The target is the carrier domain of vibriobactin-specific isochorismatase from Vibrio cholerae serotype O1.

Target sequence: KLTGLSLRTMQHDVAAALNLSVDEVDVQENLLFLGLDSIRAIQLLEKWKAQGADISFAQLMEHVTLQQWWQTIQANL

Starting antibody Fv, numbered sequentially along each chain: VH: QVQLVQSGAEVKKPGASVKVSCKASGYTFTKYQIHWVRQAPGQGLEWMGYILVFRGEAKYNEKFKGKATMTSDTSASTAYMELSSLRSDDTAVYYCARFTDGPGLAFGYWGQGTTVTVSS VL: DIVMTQSPSTLSASVGDRVTITCKASQSVYRYLAWYQQKPGKAPKLLISDISTLQSGVPSRFSGSGSGTEFTLTISSLQPDDFATYFCQQALFLEFTFGQGTKLEIK

The predicted pose of the binder on its target:
């Protein structure tokens, strides 16, 4: 069960982690183009797992966009 | 058409510095990082780092930290790499590169290369 | 650091041959594997991204496969234009390393 987690909240979380505005985080673009590194990705994953996401780092690394990450989280529900 | 056009060849003495430019055209400059890759004579390719153009923030391969300084000028759509305290083993061809179109993390666009020769 | 090891270092072949070049990573690089061709005096040319995605304008005789730590580049029927040096590259976490290269020579 997801508690407070949505594509929109994930978009805000990425923006905060990278010191960007939400509008600068395109959910269909490659997040690594914005400078998302392994440390920040792991921290985001840990935050989202605390909100009920049941997903491994390996599953996330098979995709590069926030939309795909959200779809993977939804598929594991 | 995406193009990356680099500055011309340089011959330098040990201890000098050099600044290589990479002028980009044919795309929105701030959308993509500019990466730098070197190739010493007869050797393979070695990634040096990149600049996040939209933020002016650089990330370096540990080997080149302190040797290379990567910057950009958004108004001129140009990235720069400065090499300091040159030594003979800095002799190489230096390329700038950009990711291919789409989501891939592979270099689809390359500059023509800038040969830097360091000799006494 | 992820080490990318190519084999063989040099490969001699004839036009029409099927050739394979292997790239081994010291740890899993997931989908973040690319192949390049480089001719003397020229910048590298991207052939394949994401293990097997053929780039626009690259002949269909080139293909890539593999997973985890072991990857191959295959040329199904070698042409004269294919004699060059080939590099693999991993891009995991935006920390790029290239294999040492495989020189493909005419027999």
């Amino acid at each position: 069960k997801l508690t407070g987690l949505s594509l929109r909240t994930m978009q805000h979380d990425v923006a905060a982690a990278l010191n960007l505005s939400v509008d600068e985080v395109d959910v269909q673009e490659n997040l690594l183009f914005l400078g998302l590194d392994s440390i920040r990705a792991i921290q985001l994953l840990e935050k989202w797992k605390a909100q009920g996401a049941d997903i491994s780092f390996a599953q996330l690394m098979e995709h590069v966009t926030l939309q795909q990450w959200w779809q993977t989280i939804q598929a594991n529900l | 058409q995406v193009q990356l056009v680099q500055s011309g060849a340089e011959v330098k003495k040990p201890g000098a510095s050099v600044k290589v430019s990479c002028k980009a055209s044919g795309y929105t400059f701030t959308k993509y990082q500019i990466h730098w890759v070197r190739q010493a004579p007869g050797q393979g390719l070695e990634w040096m780092g990149y600049i996040l153009v939209f933020r002016g923030e650089a990330k370096y391969n540990e080997k080149f930290k302190g040797k290379a300084t990567m910057t950009s000028d958004t108004s001129a759509s140009t990235a720069y790499m400065e090499l300091s305290s040159l030594r003979s083993d800095d002799t190489a061809v230096y390329y700038c590169a950009r990711f291919t179109d789409g989501p891939g993390l592979a270099f689809g666009y390359w500059g023509q290369g800038t040969t830097v020769t360091v000799s006494s | 650091d992820i080490v990318m090891t190519q084999s063989p270092s040099t490969l001699s072949a004839s036009v029409g041959d099927r050739v394979t070049i292997t790239c081994k990573a010291s740890q899993s690089v997931y989908r973040y594997l690319a192949w390049y061709q480089q001719k003397p005096g020229k910048a590298p040319k991207l052939l394949i991204s994401d293990i097997s995605t053929l780039q626009s304008g690259v002949p269909s005789r080139f293909s890539g496969s593999g997973s985890g730590t072991e990857f191959t580049l295959t040329i199904s029927s070698l042409q004269p234009d294919d004699f060059a040096t080939y590099f693999c590259q991993q891009a995991l976490f935006l920390e790029f390393t290239f294999g040492q290269g495989t020189k493909l020579e005419i027999k």

All structures and binding effects described here are computed, not measured.

## Candidate 1

Light-chain Y32 touches target M61 and V64 and hydrogen-bonds to the M61 backbone, while light-chain L94 meets target L32. Could light-chain Y32F+L94T give the binder a tighter hold?

Prediction: No, the hold stays similar. The pose shifts, with F32 against target F57 and M61, and T94 hydrogen-bonding to target S38. That bond may offset the one lost with the tyrosine hydroxyl. The starting design stays.

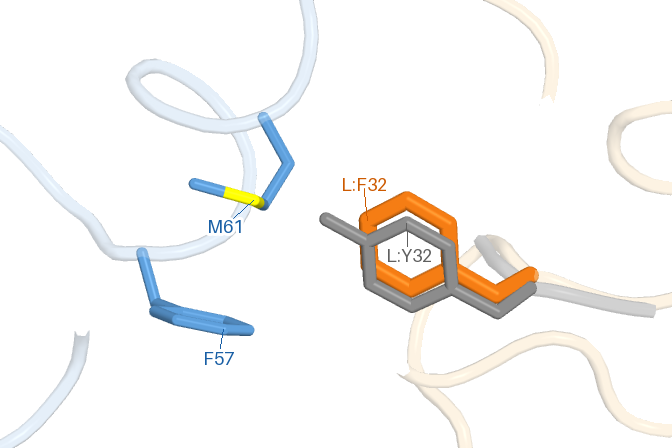
Light-chain Y32F near target F57 and M61, with the old binder overlaid on the new pose (old side chain gray, new orange, target blue). These views use one predicted model apiece and draw its polar contacts as dashes; the text counts only contacts that most of the models share.

## Candidate 2

Heavy-chain K31 grazes target E29, and light-chain Y32 bonds to the target M61 backbone. If we make heavy-chain K31R + light-chain Y32F, do we lose affinity?

Prediction: No, modelled affinity is kept. R31 remains peripheral, and F32 rests on target L32 and M61, suggesting that the ring can manage without its hydroxyl. Neither substitution is adopted.

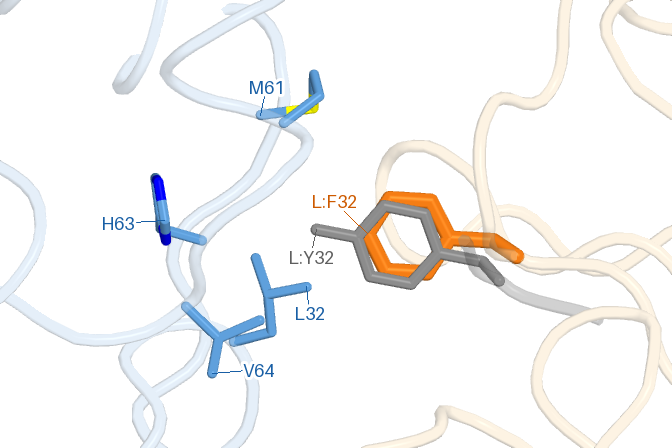
Light-chain Y32F with target L32, M61, H63 and V64.

## Candidate 3

Light-chain R31 and Y32 hydrogen-bond to the target backbone at E62 and M61, respectively. Is the interaction likely to be reinforced by light-chain R31Y+Y32M?

Prediction: No, likely undermined. No reliable pose emerges. Losing the ring at 32 along with those bonds may be too costly.

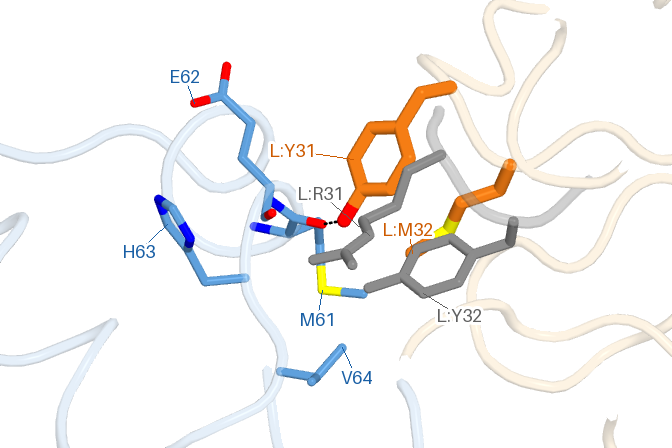
Light-chain R31Y+Y32M with target M61 through V64.

## Candidate 4

Heavy-chain Q33 hydrogen-bonds to the target L32 backbone, and light-chain Y30 covers target A58 and M61. Is binding diminished in the heavy-chain Q33S + light-chain Y30H variant?

Prediction: Yes, computed binding is diminished. The pose is uncertain, but serine may be too short to make the bond, and histidine offers less hydrophobic surface.

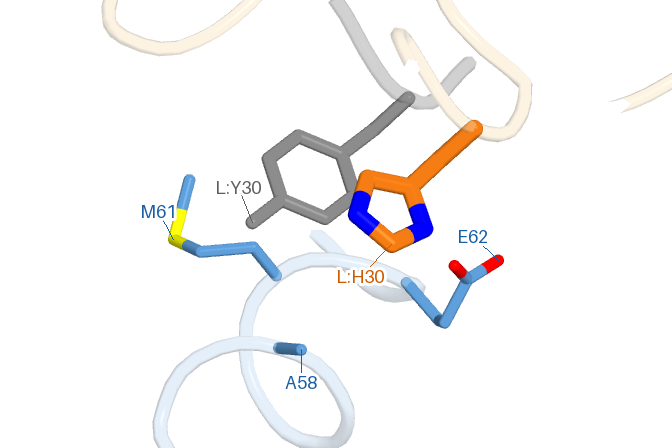
Light-chain Y30H with target A58, M61 and E62.

## Candidate 5

Heavy-chain R55 hydrogen-bonds to the target L18 backbone, while heavy-chain G104 skims target N30 and F33. Does heavy-chain R55K+G104R give the target a stronger partner than the best design so far?

Prediction: Yes, a stronger partner is expected. K55 keeps the bond and adds packing against target L20, plausibly through its hydrocarbon stem. R104 only brushes target N30. Either substitution could be responsible, and both are carried forward.

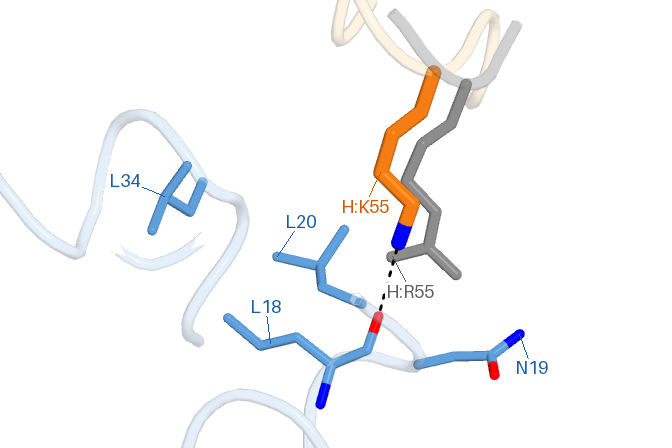
Heavy-chain R55K with target L18, N19, L20 and L34.

## Candidate 6

Heavy-chain K31 now grazes target E29 and F33, and light-chain Y30 rests on target A58. Could heavy-chain K31R + light-chain Y30F tighten the hold?

Prediction: No, the modelled hold is similar. R31 forms a salt bridge with target E29, and F30 touches target A58 and E62. The bridge may scarcely repay the cost of shedding water. The pair is set aside.

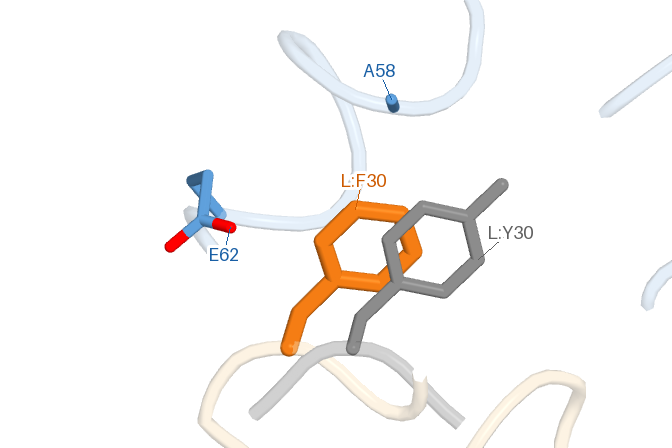
Light-chain Y30F with target A58 and E62.

## Candidate 7

Heavy-chain R104 brushes target N30, and light-chain L94 lies against target L32. If we make heavy-chain R104G + light-chain L94T, do we lose affinity?

Prediction: Yes, computed affinity falls. G104 and T94 make only faint contact, with target F33 and D37 respectively, and heavy-chain K55 leaves target L20. Reduced hydrophobic packing or a floppier glycine-containing loop could explain the drop.

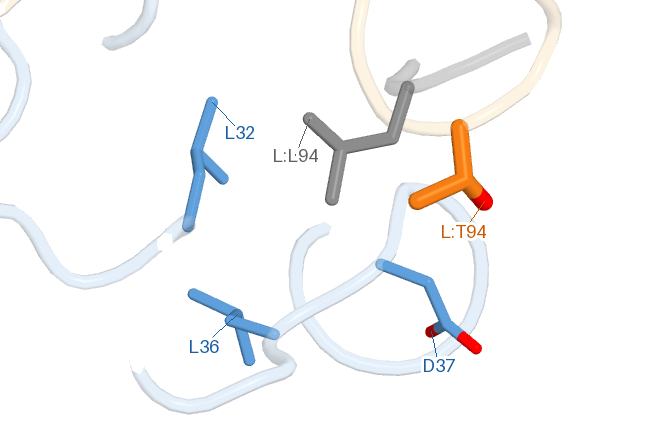
Light-chain L94T with target L32, L36 and D37.

## Candidate 8

Heavy-chain R104 sits near target N30, while light-chain Y32 both touches and hydrogen-bonds to target M61. Is heavy-chain R104Y + light-chain Y32M likely to reinforce the interaction?

Prediction: No, it likely undermines it. There is no dependable pose to inspect. As in candidate 3, methionine may be a poor stand-in for a flat ring, though Y32M is never tested alone.

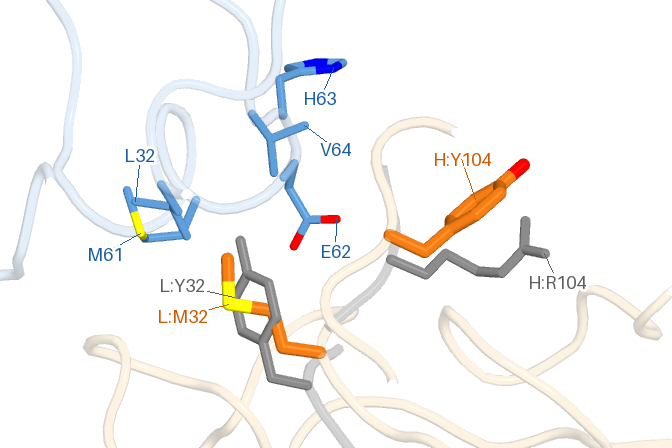
Heavy-chain R104Y + light-chain Y32M with target L32 and M61 through V64.

## Candidate 9

Light-chain Y30 contacts target A58, and light-chain F93 contacts target S38 and F57. Is binding diminished in the light-chain Y30L+F93M variant?

Prediction: No, modelled binding is undiminished. L30 reaches target A58 and M61, and M93 keeps the phenylalanine's partners. These helical surfaces seem to accept nonaromatic hydrophobic side chains, but the best design so far stands.

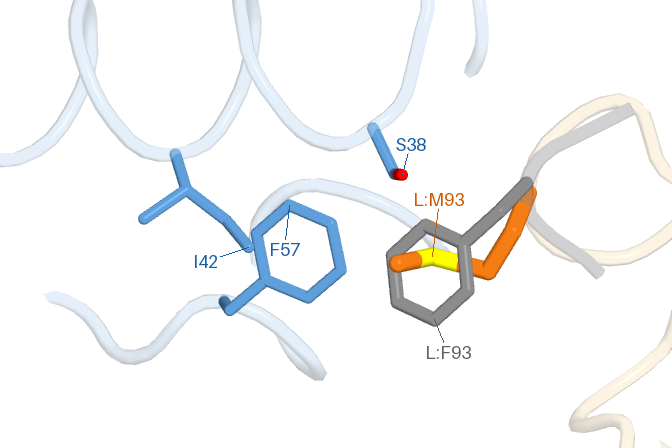
Light-chain F93M with target S38, I42 and F57.

## Candidate 10

Light-chain Y30 and L94 rest on target A58 and L32, respectively. Does light-chain Y30F+L94T give the target a stronger partner?

Prediction: No, an equivalent one is expected. F30 spreads across target F57, A58 and M61, while T94 hardly reaches target L32 and L36. Packing gained and lost may cancel, and neither substitution is kept.

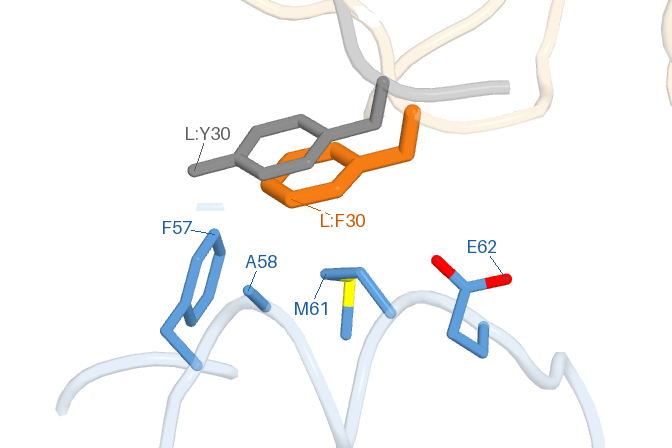
Light-chain Y30F with target F57, A58, M61 and E62.

## Candidate 11

Heavy-chain K55 engages target L18 and L20, and light-chain Y30 meets target A58. Could heavy-chain K55F + light-chain Y30E give a tighter hold?

Prediction: No, the modelled hold is far looser. The pose is unreliable. Phenylalanine cannot donate lysine's hydrogen bond, and glutamate probably suits neither the hydrophobic patch nor nearby target E62.

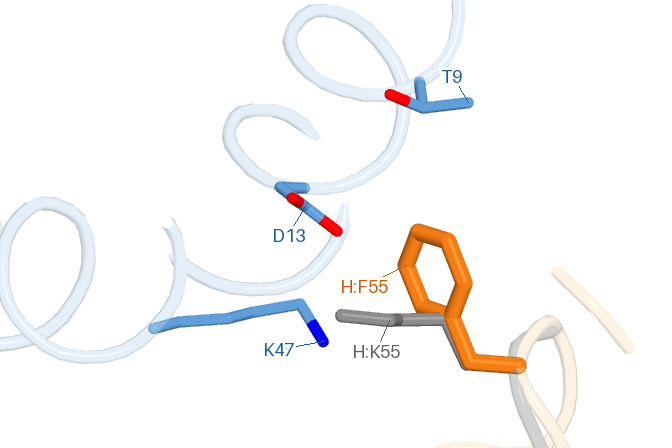
Heavy-chain K55F with target T9, D13 and K47, the old binder overlaid on the new pose.

## Candidate 12

Heavy-chain G102 skims target F33, and light-chain T53 has no lasting target contact. If we make heavy-chain G102S + light-chain T53K, do we lose affinity?

Prediction: Yes, computed affinity falls. Neither new side chain engages the target much. Elsewhere, heavy-chain F54 loses target L34, and light-chain F93 and L94 lose target F57 and L32. These indirect losses may outweigh new contacts, including a salt bridge to target D37.

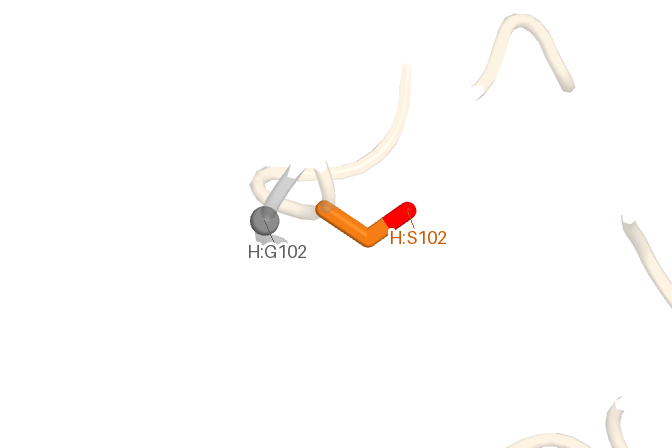
Heavy-chain G102S, with no target residue close enough to draw.

## Candidate 13

Heavy-chain F99 presses against target F33, which heavy-chain G102 only grazes. Is the interaction likely to be reinforced by heavy-chain F99I+G102S?

Prediction: Yes, likely reinforced. I99 retains target F33, S102 brushes target N30, and heavy-chain R104 now hydrogen-bonds to the target E62 backbone. The CDR-H3 loop may be settling into a better fit. G102S also appears in candidate 12, so it is no guarantee of a gain. Both substitutions are carried forward.

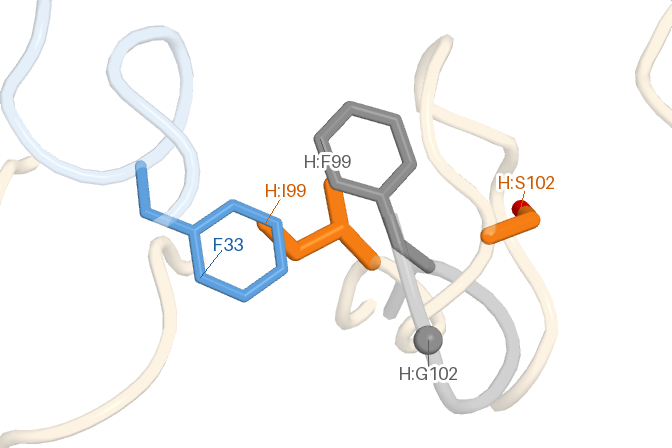
Heavy-chain F99I+G102S with target F33.

## Candidate 14

Heavy-chain K55 still engages target L18 and L20, and light-chain F93 touches target S38 and F57. Is binding diminished in the heavy-chain K55I + light-chain F93M variant?

Prediction: Yes, modelled binding is greatly diminished. No trustworthy pose remains. Since candidate 9 tolerates F93M, suspicion falls on losing lysine's charge and its bond to the target backbone.

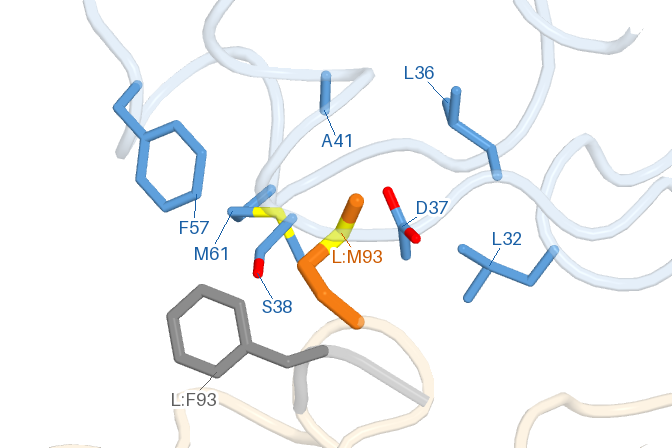
Light-chain F93M with target residues including S38, A41, F57 and M61.

## Candidate 15

Heavy-chain L52 sits against target G35, and heavy-chain K59 just reaches target D37. Does heavy-chain L52Y+K59Y give the target a stronger partner?

Prediction: No, a much weaker one is expected. The pose is unresolved, but bulky rings might crowd this target loop, and K59Y removes a positive charge beside an acidic residue.

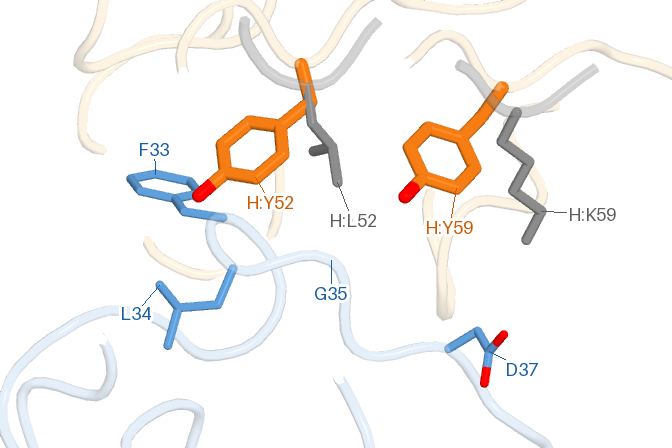
Heavy-chain L52Y+K59Y with target F33, L34, G35 and D37.

## Candidate 16

Heavy-chain T100 lightly touches target F33, and light-chain E95 makes no consistent target contact. Could heavy-chain T100S + light-chain E95P tighten the hold?

Prediction: Yes, the modelled hold is far tighter. The new residues add no contacts to explain this. Elsewhere, heavy-chain K59 hydrogen-bonds to the target G35 backbone, the light-chain L92 backbone bonds to target S38, and light-chain F93 reaches target I39. Proline may stiffen CDR-L3 in a useful shape, though its effect cannot be separated from the serine's. Both are kept.

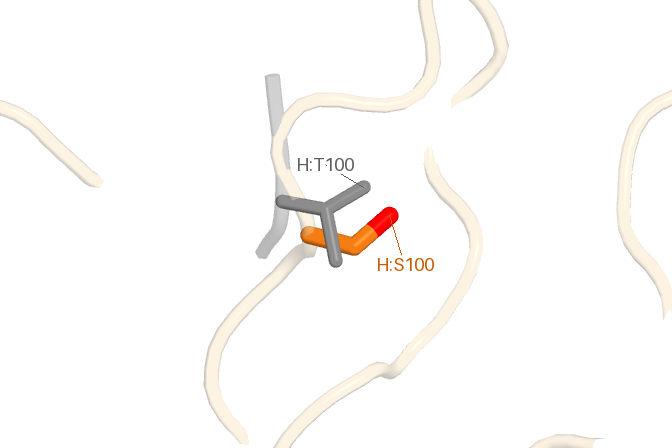
Heavy-chain T100S, with no target residue close enough to draw.

## The resulting design

Candidate 16 is the best overall, with a confidently modelled interface and far better predicted binding than the start. It carries heavy-chain R55K+F99I+T100S+G102S+G104R and light-chain E95P.

Final sequence: VH: QVQLVQSGAEVKKPGASVKVSCKASGYTFTKYQIHWVRQAPGQGLEWMGYILVFKGEAKYNEKFKGKATMTSDTSASTAYMELSSLRSDDTAVYYCARISDSPRLAFGYWGQGTTVTVSS VL: DIVMTQSPSTLSASVGDRVTITCKASQSVYRYLAWYQQKPGKAPKLLISDISTLQSGVPSRFSGSGSGTEFTLTISSLQPDDFATYFCQQALFLPFTFGQGTKLEIK

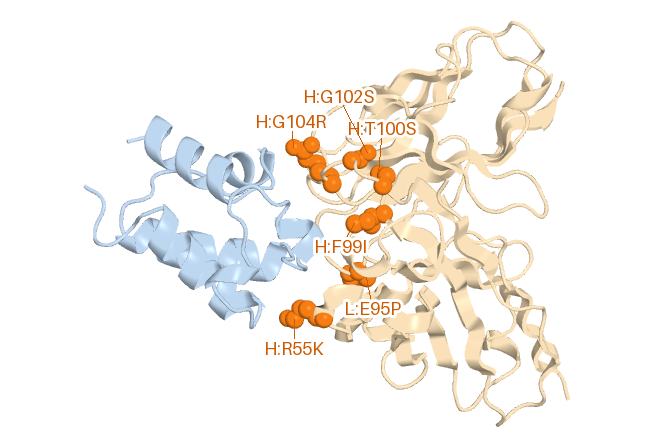
The final complex, with the target pale blue, the binder pale orange and substituted side chains as orange spheres.

## What this target wants

The predictions favor hydrophobic cover combined with hydrogen bonds to the target backbone. Heavy-chain Y32, L52, F54, I99 and L105 cover target L32 through G35. Light-chain Y30, Y32 and F93 cover the helical surfaces around target I39, F57 and M61. Light-chain position 32 appears to prefer an aromatic ring, while 30 and 93 accept other hydrophobic side chains.

Hydrogen-bond donors are favored at heavy-chain 33, 55, 59 and 104, which reach the target backbone at L32, L18, G35 and E62, respectively. Heavy-chain K59 also pairs with target D37. Loop shape probably matters too, with heavy-chain S100 and light-chain P95 favored together despite little direct contact.

Because every substitution comes paired, the warnings are tentative. The predictions argue most against hydrophobic replacements at heavy-chain 55, tyrosines at heavy-chain 52 and 59 together, and an acid at light-chain 30. They also discourage shortening heavy-chain Q33, replacing heavy-chain R104 or giving up the ring at light-chain 32.